Client: An arginine projects from a strand of my target, a DUF1971 domain-containing protein, toward a 94-residue minibinder.

The target sequence is: MSDPDIQVSRAQPYRSTPIFDENSLPVALRERHDTKPGVWGLIRVLEGRLKLTILDPLYEAILEPDRPGVVIPQQPHFVTPIGAMKMQVDFYKEPPSTEP

The starting binder is: ESEAARIARENLAEFREFAREFGDEEILRILLREAPEAFRRIARLYERAYPGERFDIDDPLVAYMVEVLFAQMSLEEQAEVLRVLRRAARRRRQ

Predicted complex (target, then binder):
């Protein structure tokens, strides 16, 4: 039972995907997509590596267990596994914390 | 690998071909029109996975889950979805 005086200050996700691996990652996430207005995505890598491609502005980032990716509302992007990996996306109605 | 597991794997592979061809949002619209019972089944699976969330076909986050939810359907339900999508693909090519 939680203590009401304990600080509860970190943003919490309202929804998360299942954990995906390089075989189970849906086609929809491998191709261009975005989130709803007002929805941030935190892309966490649990094992291995995942390439995040942001399309506007165009850049790529290699995500790892200690380096999650953030997508802002309506930001077009997709992800590409780099070998074996496990990942999960958390969705937020406010900017997420990027701490591990 | 069991025969059921093989069929499920093959069904998922075929579904992914339709996801590439139509996109997940259009798949949901086809099912809503042509196979409303299958649509409602997917919606129920989604709402069990995410209590308190409504299944909304205009939500891109829902579209990302369609493939996952398809894989959770029975083989009979998967076959029905694929029959409908094959029919839709034939009409599109005409």
């Amino acid at each position: 039972m939680s203590d009401p005086d304990i600080q509860v200050s970190r943003a919490q996700p309202y929804r998360s995907t299942p954990i995906f691996d390089e075989n189970s990652l849906p086609v929809a996430l491998r191709e261009r997509h975005d989130t709803k207005p007002g929805v941030w995505g935190l892309i966490r890598v649990l094992e291995g590596r995942l390439k995040l491609t942001i399309l506007d502005p165009l850049y790529e980032a290699i995500l790892e267990p200690d380096r999650p990716g953030v997508v802002i509302p309506q930001q077009p992007h997709f992800v590409t596994p780099i070998g074996a990996m496990k990942m999960q996306v958390d969705f937020y109605k406010e900017p997420p914390s990027t701490e591990p | 690998e069991s025969e059921a597991a093989r069929i499920a794997r093959e069904n998922l592979a075929e579904f992914r071909e339709f996801a590439r061809e139509f996109g997940d949002e259009e798949i949901l619209r086809i099912l809503l029109r042509e196979a409303p019972e299958a649509f409602r089944r997917i919606a129920r699976l989604y709402e069990r996975a995410y209590p308190g969330e409504r299944f909304d076909i205009d939500d891109p986050l829902v579209a990302y889950m369609v493939e996952v939810l398809f894989a959770q359907m029975s083989l009979e339900e998967q076959a029905e979805v694929l029959r409908v999508l094959r029919r839709a693909a034939r009409r599109r090519r005409q």

How do they meet?

Consultant: The structures and binding effects here all come from computation, not measurement. That arginine, target Arg15, meets binder Tyr46, Tyr50, Asp59 and Leu61. The binder's first helix rests on target Val27, while its fourth runs across target Pro18, Phe20, Pro26, Leu29, His33 and Phe91. Each round alters the incumbent, the best design so far.

Client: Is predicted binding stronger or weaker with p.Glu67Arg?

Consultant: Much weaker. Binder Glu67, on the fourth helix, lies against target Pro26 and hydrogen-bonds to the Val27 backbone. The variant has no reliable placement, but arginine probably cannot take over as a hydrogen-bond acceptor.

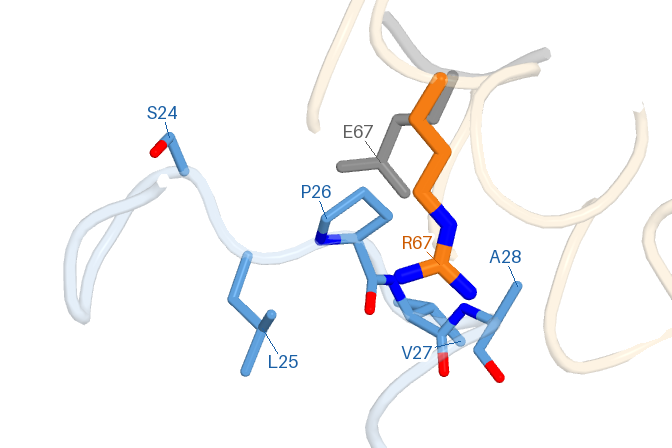
Binder p.Glu67Arg overlaid on the incumbent's pose near target Pro26 and Val27, with the old side chain gray, the new orange and target residues blue. Dashes in these pictures mark polar contacts in a single prediction; some don't hold up in repeat predictions, and the text doesn't count them.

Client: Is the p.Val62Ile variant expected to bind more tightly than the incumbent?

Consultant: No, predicted binding is weaker. Binder Val62, on the fourth helix, has no lasting target contact, and the variant's position is uncertain, so contacts do not explain this.

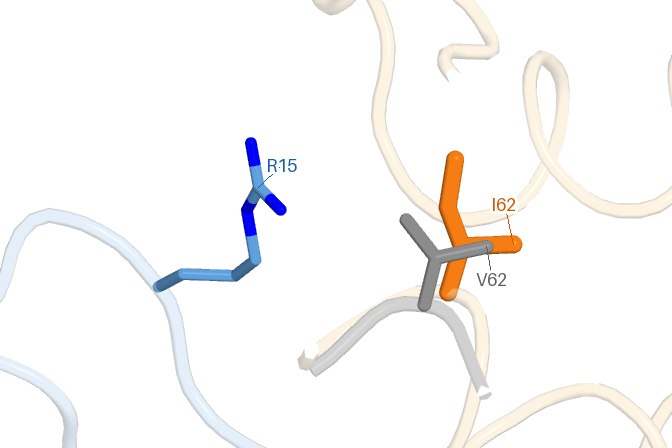
Binder p.Val62Ile, shown with target Arg15.

Client: How does p.Tyr50Leu + p.Pro60Ile + p.Leu61Glu + p.Glu67Val affect the bound state?

Consultant: It is predicted to be greatly destabilised. In the incumbent, these positions reach target Arg15, Ser16, Pro26, Val27, Lys36 and Phe91. No dependable complex emerges, and the blame cannot be divided among the replacements.

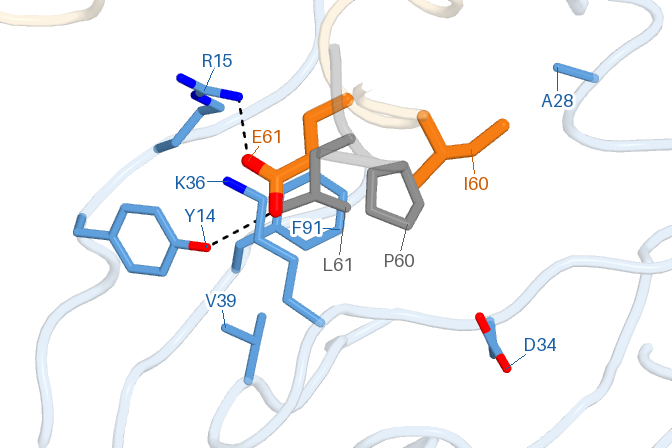
Binder p.Pro60Ile + p.Leu61Glu, with target Arg15, Lys36 and Phe91.

Client: Does p.Tyr50Gly make the binder less effective?

Consultant: Yes, far less, by prediction. Tyr50, in a binder loop, leans on target Arg15 and hydrogen-bonds to the Ser16 backbone. The variant cannot be placed with confidence. Glycine removes both ring and hydroxyl, and may also loosen the loop.

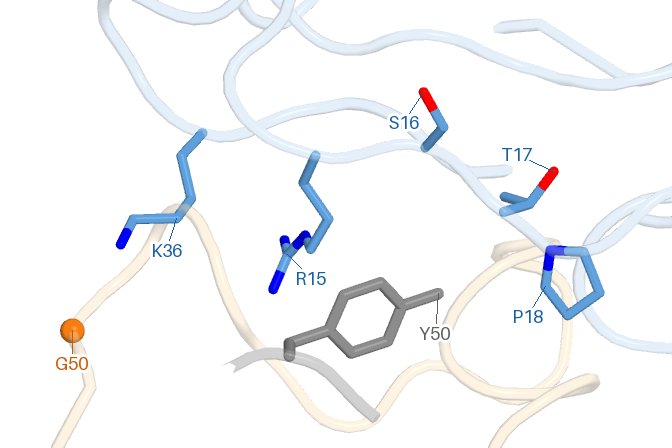
Binder p.Tyr50Gly overlaid on the incumbent's pose, near target Arg15 and Ser16.

Client: Is p.Arg16Glu favourable or unfavourable for binding?

Consultant: Strongly unfavourable, as modelled. Binder Arg16, on the first helix, touches target Val27 and hydrogen-bonds to the Asn23 backbone. The new arrangement is unresolved, but glutamate is shorter and cannot donate to a backbone carbonyl, which may explain the loss.

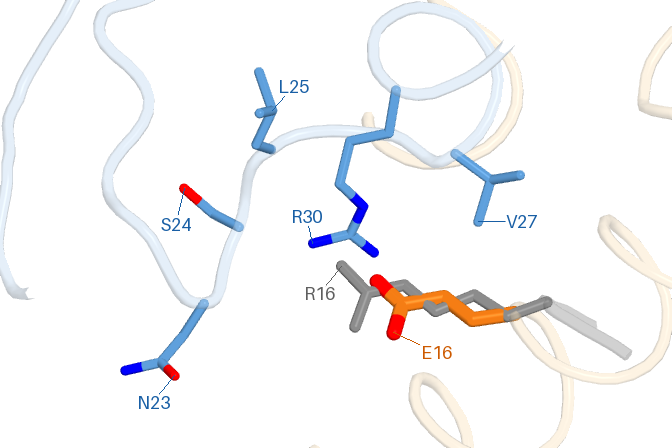
Binder p.Arg16Glu, with target Asn23 and Val27.

Client: Is binding better after p.Tyr46Gln + p.Glu53Ile + p.Leu61Lys + p.Ala63Gln, or not?

Consultant: It is predicted to be far worse. Binder Tyr46 originally hydrogen-bonds to target Arg15, Leu61 sits against Arg15 and Phe91, and the other two only graze the target. Lysine beside that arginine could be repelled, though nothing isolates it and the variant has no trustworthy pose.

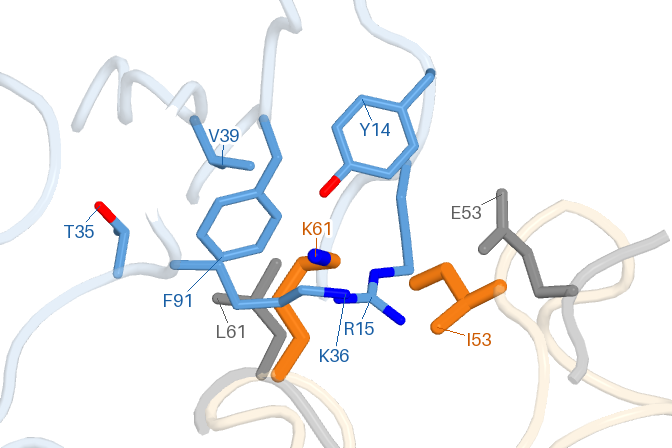
Binder p.Glu53Ile + p.Leu61Lys overlaid on the incumbent's pose, near target Tyr14, Arg15 and Phe91.

Client: Which word fits binding with p.Arg20Glu, stronger or weaker?

Consultant: Weaker, in the prediction, so the starting design remains the incumbent. Binder Arg20, on the first helix, rests against target Val27. Glutamate there puts a negative charge near target Glu31, suggesting repulsion.

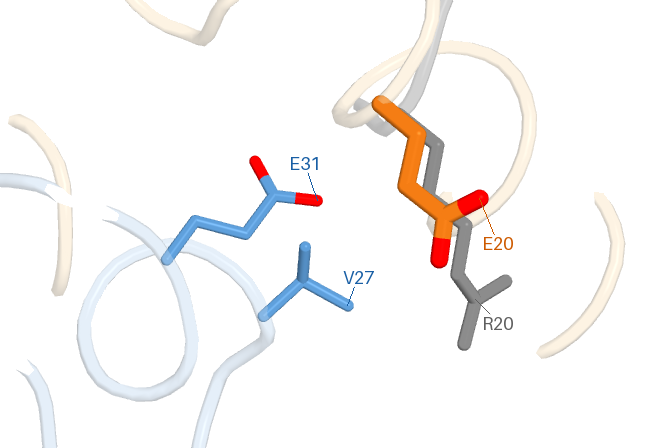
Binder p.Arg20Glu, with target Val27 and Glu31.

Client: Does the p.Pro60Glu variant bind more tightly than the incumbent?

Consultant: Yes, it is predicted to, and it becomes the incumbent. Binder Pro60, early in the fourth helix, touches target Lys36, whereas glutamate lies against Thr35 and Phe91. Binder Asp58 gains a backbone hydrogen bond with target Lys36, while binder Asp59 loses its packing and salt bridge there. The longer side chain's reach and the new bond seem to outweigh that loss.

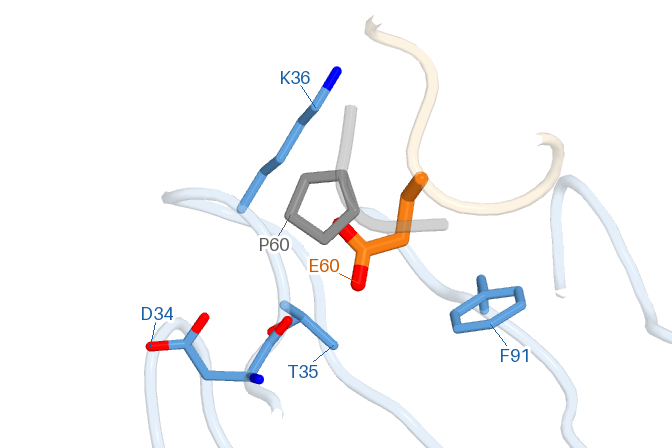
Binder p.Pro60Glu, with target Thr35, Lys36 and Phe91.

Client: What does p.Tyr64Arg do to the bound state?

Consultant: It greatly destabilises the modelled complex. Binder Tyr64, on the fourth helix, nestles among target Leu29, His33 and Phe91. Arginine keeps Leu29 and Phe91 and hydrogen-bonds to the Asp34 backbone, but loses His33. Binder Ala19 also leaves target Val27. A flexible, charged chain probably fills this largely nonpolar spot less well than a ring.

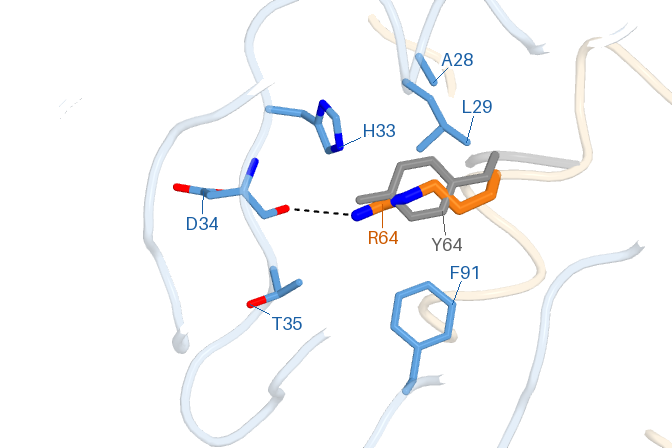
Binder p.Tyr64Arg, with target Leu29, His33, Asp34 and Phe91.

Client: Does p.Ala19His + p.Tyr50Met + p.Glu60Gly + p.Tyr64Leu render the binder less effective?

Consultant: Yes, computed binding falls sharply. Binder His19 adds contact with target Ala28 and a hydrogen bond to Glu31. However, binder Met50 and Gly60 hardly reach the target, and Leu64 retains only target Leu29. Binder Arg16 loses its bond to target Asn23, and binder Arg20 slips off Val27. Together, the losses apparently swamp the gain.

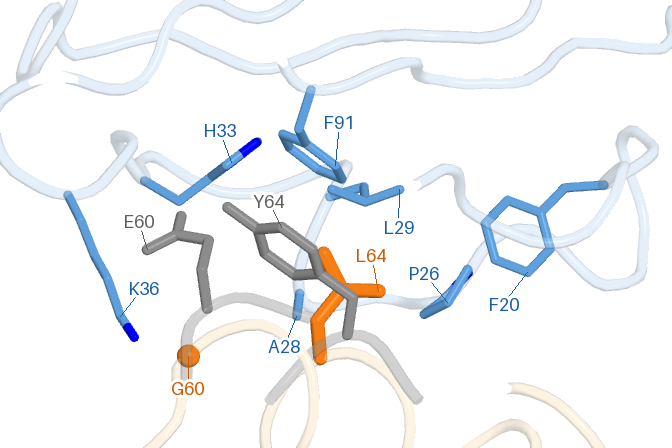
Binder p.Glu60Gly + p.Tyr64Leu, with target Leu29, His33, Lys36 and Phe91.

Client: Would you call p.Leu61Val favourable or unfavourable?

Consultant: Strongly favourable for predicted binding, and it joins Glu60 in the new incumbent. Binder Leu61 contacts target Arg15, Thr17 and Phe91, while valine keeps just Arg15 and Phe91. Contacts alone do not explain the gain. Perhaps the more compact side chain lets the fourth helix seat more comfortably.

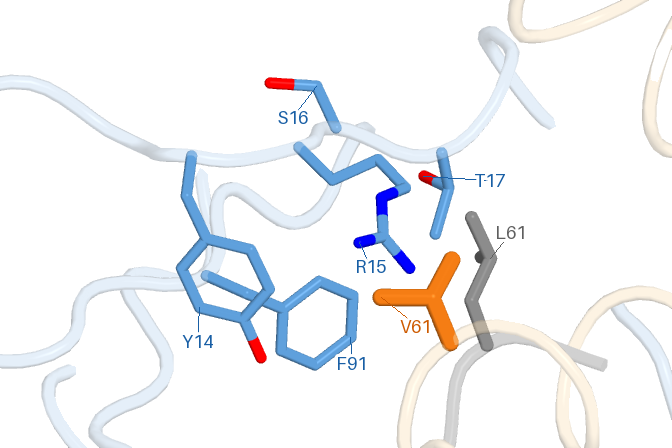
Binder p.Leu61Val, with target Arg15, Thr17 and Phe91.

Client: Does binding improve after p.Arg16Thr + p.Tyr50Leu + p.Glu60Leu + p.Met65Lys, or not?

Consultant: No, it is expected to be much worse. The first three replacements remove side chains that hydrogen-bond to the target backbone at Asn23, Ser16 and, in this incumbent, Lys36. The other puts a charge where binder Met65 covers target Pro18. With no credible pose for the variant, any of them could be responsible.

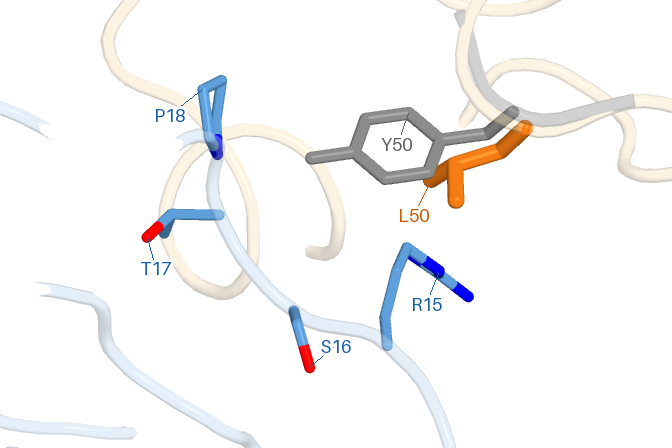
Binder p.Tyr50Leu overlaid on the incumbent's pose, near target Arg15 and Ser16.

Client: Stronger or weaker binding with p.Tyr64Ser?

Consultant: Far weaker, as computed. The incumbent's Tyr64 meets target Ala28, Leu29, His33 and Phe91, while serine merely brushes Thr17, Phe20 and Pro26. Taken with the arginine result, this suggests the position needs a broad ring.

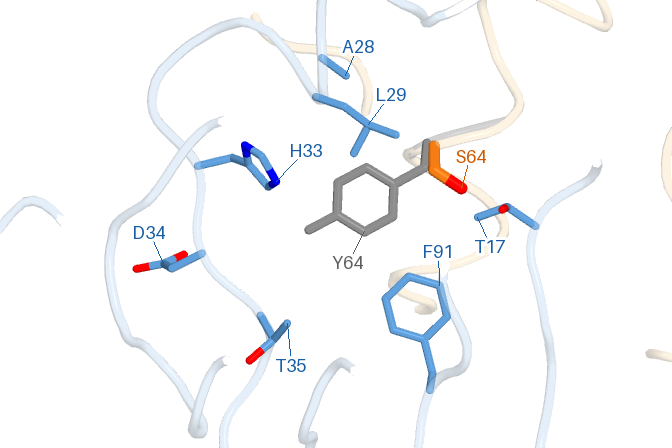
Binder p.Tyr64Ser, with target Ala28, Leu29, His33 and Phe91.

Client: Does p.Asp24His + p.Glu53Pro + p.Glu60Leu + p.Tyr64Phe give tighter binding than the incumbent's?

Consultant: No, predicted binding is much weaker. Binder Asp24 only skims target Ala28, but binder Glu53 forms a salt bridge with target Arg15, and binder Glu60 bonds to the Lys36 backbone. Both glutamates disappear along with Tyr64's hydroxyl, and no convincing pose remains. Whether phenylalanine alone would serve stays open.

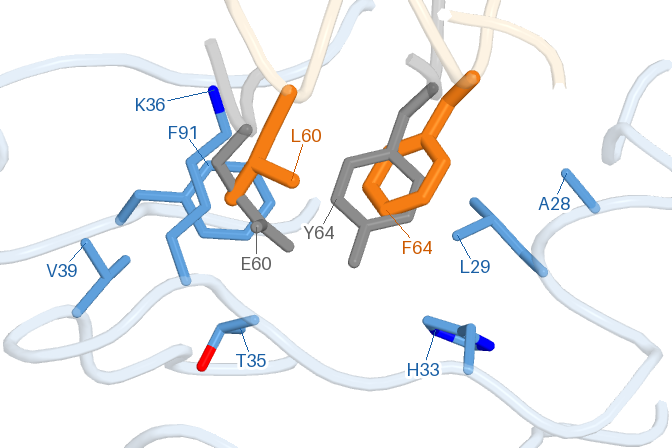
Binder p.Glu60Leu + p.Tyr64Phe, with target Leu29, His33, Lys36 and Phe91.

Client: How would you characterise the impact of p.Asp24Ser + p.Ala38Leu + p.Asp59Glu + p.Val68Pro on the bound state?

Consultant: The modelled state is stabilised, and all four enter the incumbent. In the binder loop, Glu59 keeps aspartate's salt bridge to target Arg15, adds packing against Tyr14 and Arg15, and hydrogen-bonds to Tyr14, plausibly through its extra length. Binder Pro68 keeps valine's contact with target Phe20 and adds Pro26. Binder Glu60 and Val61 pick up target Val39 and Thr17, respectively. Binder position 24 still just grazes target Ala28, and 38 has no steady contact. No single replacement can take the credit.

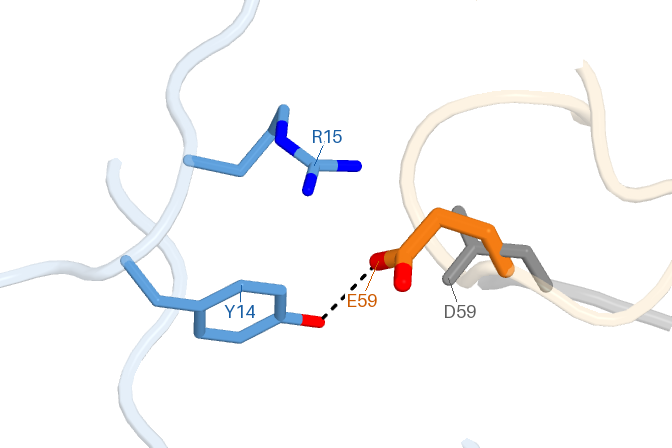
Binder p.Asp59Glu, with target Tyr14 and Arg15.

Client: Is the binder less effective with p.Ala19Leu + p.Glu59Asp + p.Val61Ala + p.Pro68Tyr?

Consultant: Yes, far less in the prediction, so the incumbent stands. Binder Leu19 loses target Val27, Asp59 retains only the salt bridge, and Ala61 gives up target Thr17 and Phe91. Binder Tyr68 keeps target Phe20 but trades Pro26 for Pro18. Binder Tyr50 and Glu53 also stop packing against target Arg15, as does Glu60 against target Val39. The interface appears to loosen broadly, with no cause isolated.

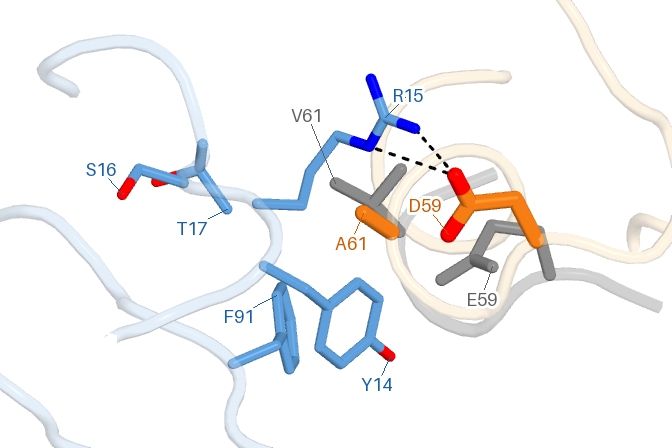
Binder p.Glu59Asp + p.Val61Ala, with target Tyr14, Arg15, Thr17 and Phe91.

Client: Which design comes out best overall?

Consultant: The one carrying p.Asp24Ser + p.Ala38Leu + p.Asp59Glu + p.Pro60Glu + p.Leu61Val + p.Val68Pro. It is predicted to bind far better than the start, with a confidently modelled interface.

Its sequence is: ESEAARIARENLAEFREFAREFGSEEILRILLREAPELFRRIARLYERAYPGERFDIDEEVVAYMVEPLFAQMSLEEQAEVLRVLRRAARRRRQ

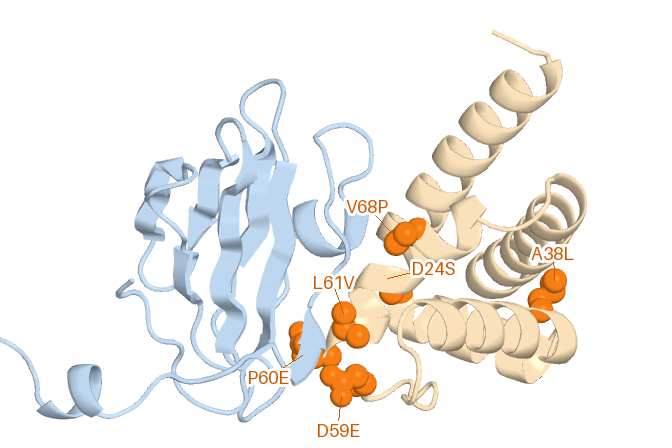
The whole final complex, with the target pale blue, the binder pale orange and side chains that differ from the start as orange spheres.

Client: What does this target want from a binder?

Consultant: The predictions favour surrounding target Arg15 with tyrosines at binder positions 46 and 50 and glutamates at 53 and 59. Around target Val27, they favour keeping binder Arg16 and Glu67 for backbone hydrogen bonds, Ala19 for close packing, and Arg20, which ends up salt-bridged to target Glu31.

Along the fourth helix, they favour Glu60, compact Val61 and aromatic Tyr64 converging on target Phe91, with nonpolar Met65 and Pro68 covering target Pro18, Phe20 and Pro26. The gains from Glu60 and Val61 each stand alone, whereas Glu59 and Pro68 have support only within a group.

They argue against reversing the charge at binder positions 16, 20 or 67, removing the rings at 50 or 64, and swapping Val62 for isoleucine, even though that position makes no steady contact with the target.